User: The target is the CBM20 domain of Pyricularia oryzae AA13 family lytic polysaccharide monooxygenase A: ATPAASVAVTFRSKTTTSVGQTVKIAGSIAQLGGWDASKAPALSASQYTSSNPLWTTTISLPAGATFEYKFIRVESSGAVTYESGANRVYTVPRDCAGTATVDTAWK

The starting design is an 85-residue minibinder: SRQEIKNTIANTPVAADEPAAKNVKGAIQFLKRLAKKDKKHARKLLRVVKKLKKLLKKVEDGKVDEKDYKRVMYMVIDVLEAVLQ

Where do they meet?

Reply: On a patch of target loops and strands. In binder helix 1, Asn7 hydrogen-bonds to the backbone of target Leu43 and Ala45, and Asn11 to target Thr17. Helix 2 meets target Ser18 to Gly20 and Ser76 to Gly78. Every structure and binding effect here comes from computation, not experiment.

User: Call the best design so far the template, and build each mutant on it. True or false: p.Glu4Met/p.Asn23Asp would cost the binder some binding.

Reply: False; predicted binding is retained, and the template stays. Binder Met4 keeps the contact with target Thr22 and adds Val74, while binder Asp23 preserves the hydrogen bond to the backbone of target Val19. Elsewhere, binder Ala10 and Asn11 lose touch with target Ala45 and Tyr48, and binder Gln29 loses its hydrogen bond to target Ser76.

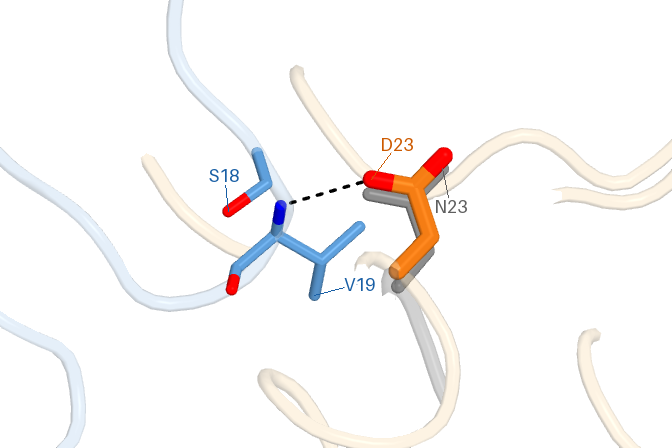
The p.Asn23Asp swap, old side chain gray and new orange, with target Ser18 and Val19 in blue. In every panel, a dashed line is a polar contact in that particular model; some don't hold up in repeat predictions, and the text doesn't count them.

User: Pick the word for the binding of p.Thr12Ile/p.Gln29Gly: stronger or weaker?

Reply: Neither; it is predicted to be about equal, so neither swap is kept. In binder helix 1, Ile12 rests against target Val19, which threonine only grazes, and contact with target Tyr48 passes from binder Asn11 to Val14. Binder Gly29 has no side chain to bond with target Ser76. The gains and losses may cancel.

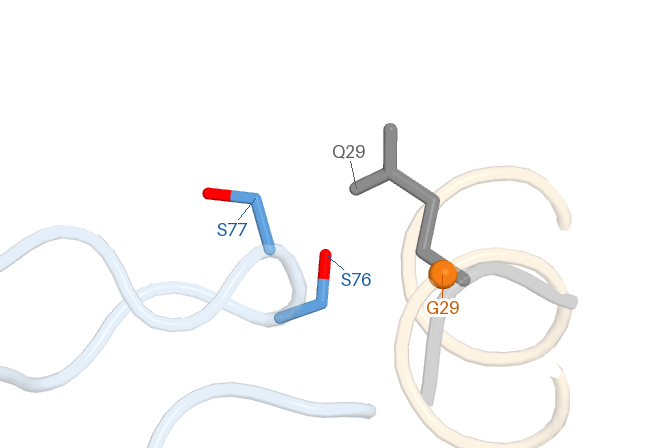
The p.Gln29Gly swap with target Ser76 and Ser77.

User: Would p.Asn7Ile/p.Arg33Asn be a step backward?

Reply: Yes, modelled binding worsens, and the template stands. The mutant cannot be placed reliably, so only the old contacts offer clues. Isoleucine's side chain cannot make the hydrogen bonds of binder Asn7, and asparagine may be too short to replace binder Arg33, which reaches from helix 2 to the backbone of target Ser76. Either swap could be responsible.

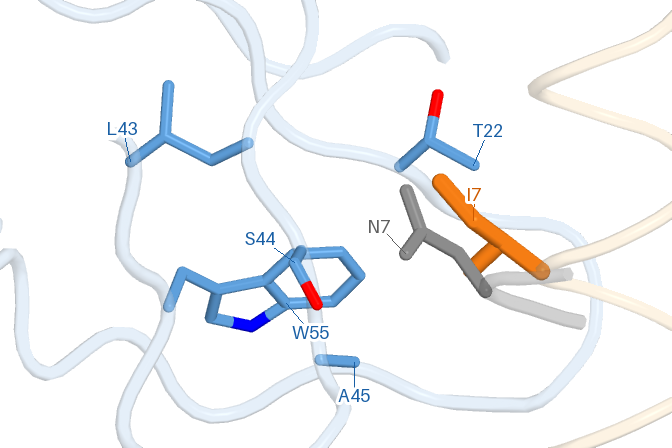
The p.Asn7Ile swap with target Thr22, Leu43, Ser44, Ala45 and Trp55.

User: Does p.Lys22Glu/p.Asn23Asp make this a weaker binder?

Reply: No, a far stronger one by prediction, and it becomes the template. In binder helix 2, Glu22 only brushes target Ser18, where lysine makes fuller contact, and Asp23 keeps the backbone bond to target Val19. Binder Asn7 gains a hydrogen bond to target Thr22, while binder Asn11 loses its bond to target Thr17 and binder Ala10 leaves target Ala45. The added negative charge may help, but the contacts hardly explain so large a gain, and neither swap can take sole credit.

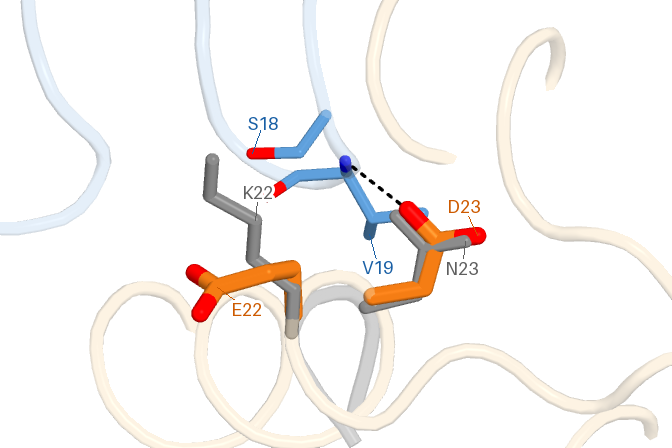
The p.Lys22Glu/p.Asn23Asp swaps with target Ser18 and Val19.

User: True or false: p.Glu4Met alone would cost some binding.

Reply: True, much predicted binding is lost, so binder Glu4 stays. Methionine again touches target Val74 as well as Thr22. Binder Ala10 and Pro13 pick up target Ala45 and Val19, while binder Gln3 loses target Ser44. These changes leave the drop unexplained: extra contact need not mean a better design.

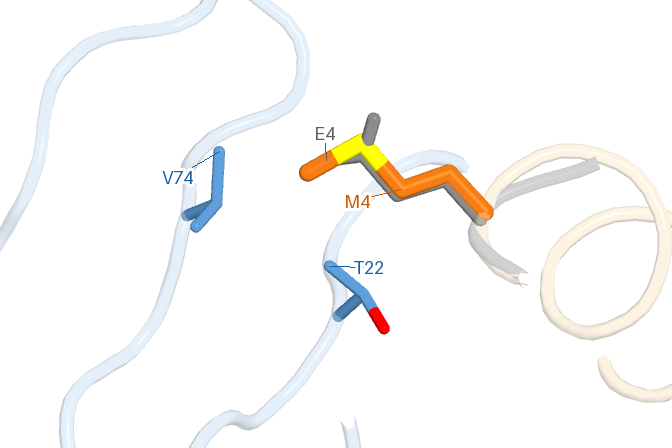
The p.Glu4Met swap with target Thr22 and Val74.

User: Stronger or weaker with p.Ala27Phe?

Reply: Far weaker, as computed, and the swap is dropped. Binder Ala27, in helix 2, just grazes target Val19. The mutant has no dependable bound structure, but a plausible inference is that the aromatic ring needs more room than this spot offers.

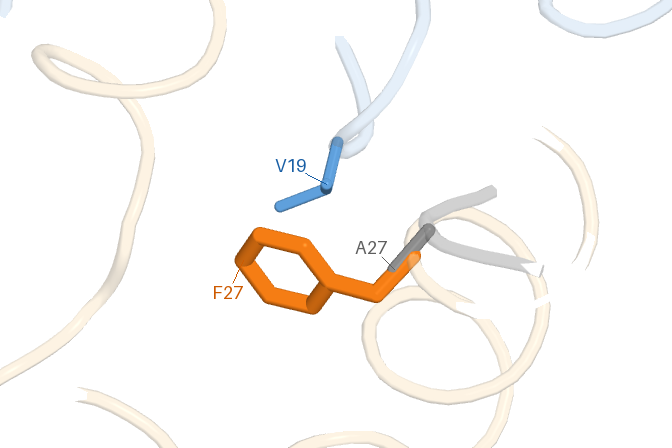
The p.Ala27Phe swap with target Val19.

User: Would p.Lys53Gln set the binder back?

Reply: No, the prediction is more like standing still, and the template is unchanged. Binder position 53 lies in helix 3, where neither lysine nor glutamine makes lasting contact with the target, which probably explains why losing the charge matters little.

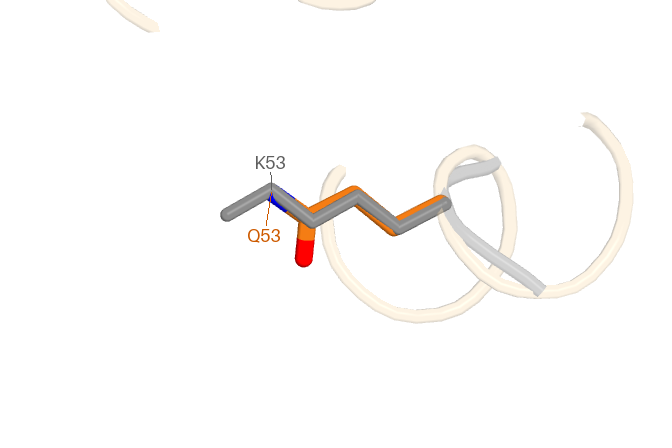
The p.Lys53Gln swap, with no target residue close enough to draw.

User: Does p.Glu4Tyr/p.Arg33Asn weaken the binder?

Reply: Yes, it is expected to be far weaker, and neither swap is kept. In the template, binder Glu4 lies against target Thr22, and binder Arg33 reaches the stretch around target Ser76. How the mutant sits is uncertain. Both mutants carrying Asn33 fare worse, hinting that arginine's reach matters, though the bulky tyrosine could also be at fault here.

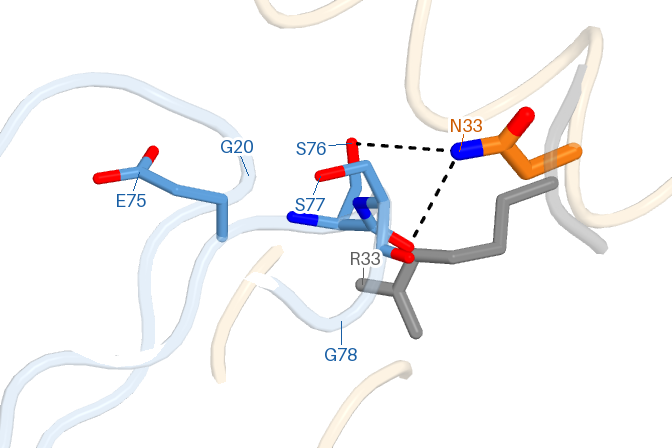
The p.Arg33Asn swap with target Gly20 and Glu75 to Gly78.

User: True or false: p.Asn11Leu would sacrifice some binding.

Reply: False; it gains a great deal of predicted binding and becomes the template. Binder Asn11, already without its bond to target Thr17, touches just target Tyr48. Leucine nestles among target Val19, Ala45, Tyr48 and Trp55, and binder Ala10 regains target Ala45. This swap earns the credit alone, probably because a nonpolar side chain fills a hydrophobic hollow that the amide leaves underused.

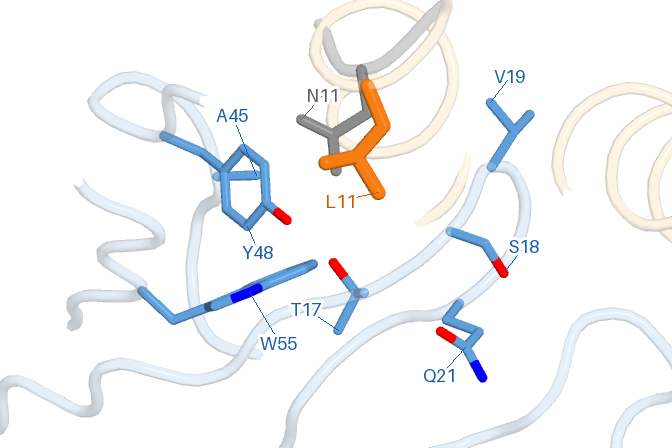
The p.Asn11Leu swap with target residues including Val19, Ala45, Tyr48 and Trp55.

User: Which word fits p.Asn7Thr/p.Asp23Val: stronger or weaker?

Reply: Weaker, by a wide predicted margin, so the template holds. No trustworthy placement emerges. Binder Asn7 bonds to target Thr22 and the backbone of Leu43 and Ala45, a network that the shorter threonine may not span. Valine's side chain cannot replace the bond from binder Asp23 to the backbone of target Val19. The two effects cannot be separated.

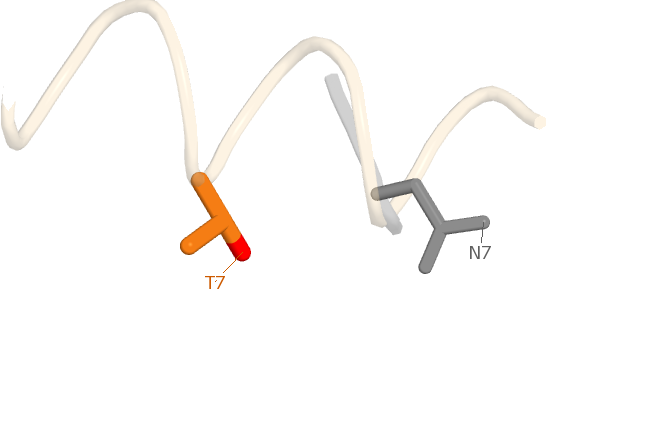
The p.Asn7Thr swap, with the old binder laid onto the new pose and no target residue near enough to draw.

User: Would p.Leu11Gln/p.Gln29Glu be a step backward?

Reply: Yes, computed binding worsens, and both swaps are discarded. Binder Gln11 hydrogen-bonds to target Thr17 and the backbone of Ser18 and Gln21. It still touches target Ala45 and Trp55 but gives up Val19 and Tyr48. Binder Glu29 keeps target Ser76 and loses Ser77. The new polar bonds may not repay the lost hydrophobic packing, although the glutamate could share the blame.

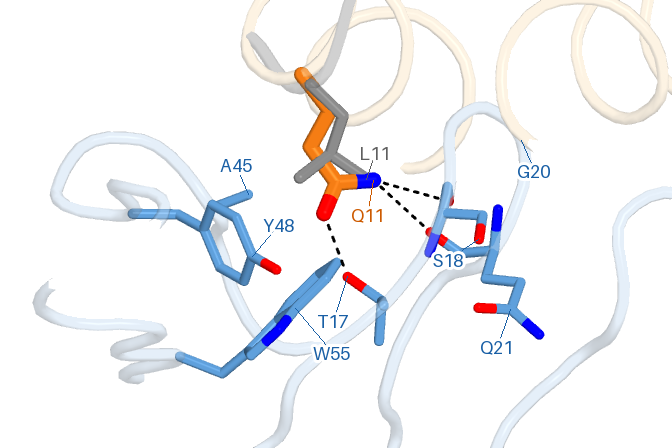
The p.Leu11Gln swap with target residues including Thr17, Ser18, Gln21, Ala45 and Trp55.

User: Does p.Glu18Lys/p.Lys53Gln make for a weaker binder?

Reply: No, a slightly stronger one in the model, and both swaps enter the template. Binder position 18, in a loop, and position 53 lack persistent target contact before and after, so contacts do not explain the gain. Gln53 alone changes little on an earlier template, which tentatively points to the charge reversal at 18.

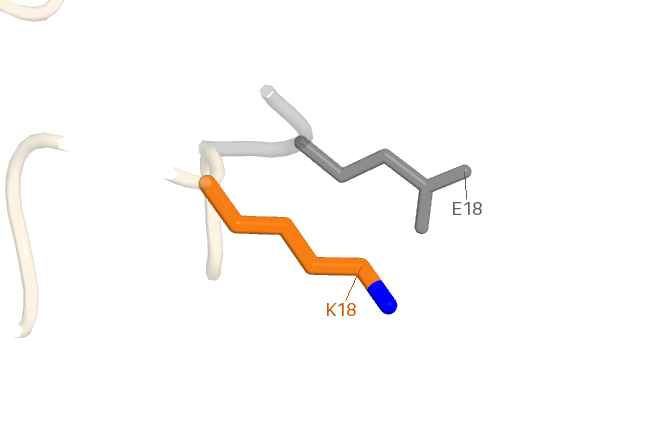
The p.Glu18Lys swap, with no target residue within drawing range.

User: True or false: p.Ala10Leu would cost the binder some grip.

Reply: True, predicted binding falls sharply, and alanine stays. Binder Ala10, in helix 1, sits against target Ala45. The mutant's position on the target is unresolved, but leucine may be too large to let the helix lie close.

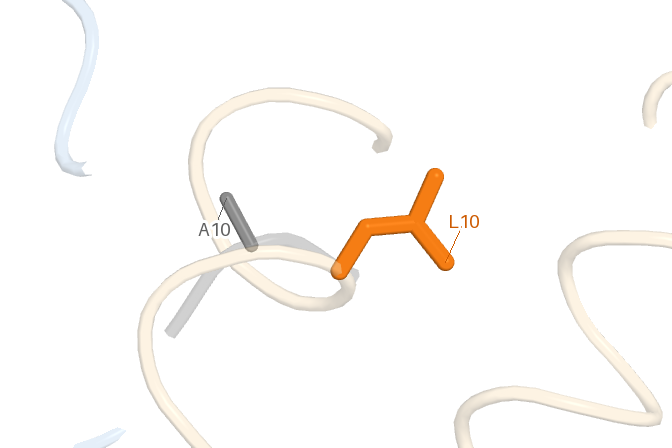
The p.Ala10Leu swap, with the old binder overlaid on the new pose and no target residue close enough to draw.

User: Is binding stronger or weaker with p.Glu4Met/p.Met75Glu?

Reply: Neither; it is computed to be about equal, and the template remains. Binder Met4 again adds target Val74 to Thr22, while binder Arg33 loses target Gly78. Binder position 75, in helix 4, has no stable target contact with either side chain. The contacts do not show why Met4 is tolerated here yet costly alone on an earlier template.

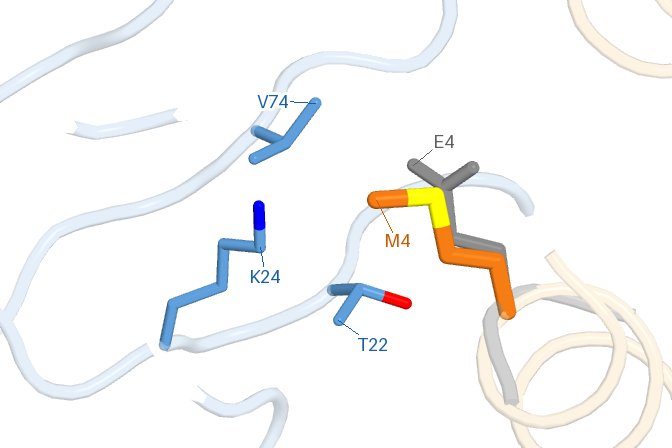
The p.Glu4Met swap with target Thr22, Lys24 and Val74.

User: Which design comes out best?

Reply: The one carrying p.Asn11Leu/p.Glu18Lys/p.Lys22Glu/p.Asn23Asp/p.Lys53Gln. Its interface is confidently modelled, and it is predicted to bind far better than the starting design.

Its sequence is: SRQEIKNTIALTPVAADKPAAEDVKGAIQFLKRLAKKDKKHARKLLRVVKKLQKLLKKVEDGKVDEKDYKRVMYMVIDVLEAVLQ

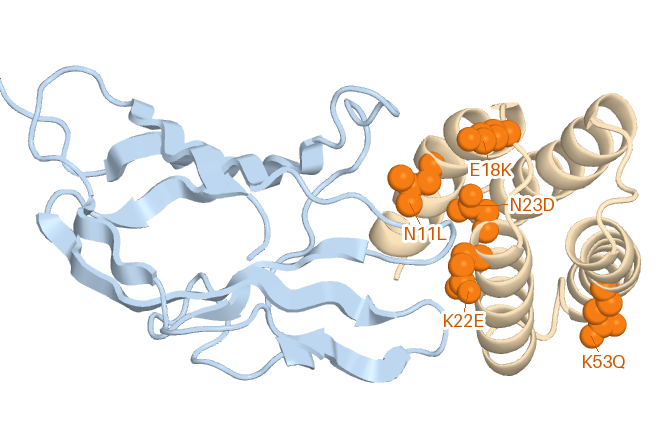
The whole final complex, target pale blue and binder pale orange, with side chains that differ from the start as orange spheres.

User: What does this target want from a binder?

Reply: The predictions most clearly favor a hydrophobic side chain, leucine, at binder position 11, among target Val19, Ala45, Tyr48 and Trp55. Nearby, binder Val14 covers target Tyr48 to Ser50, and binder Phe30 lies over target Gly20.

Around that packing, they favor side chains that hydrogen-bond to the target backbone: binder Asn7 to target Leu43 and Ala45, binder Asp23 to target Val19, and the long binder Arg33 to target Ser76 and Ser77. They also favor the acidic binder pair Glu22 and Asp23. The evidence for all of these comes from paired swaps. Binder Gln29 bonds to target Ser76 but seems more negotiable.

The predictions argue against bulk at binder Ala10 and Ala27, and against trading away the backbone bonds. They also favor leaving binder Glu4 beside target Thr22, since no mutant that replaces it improves on its template.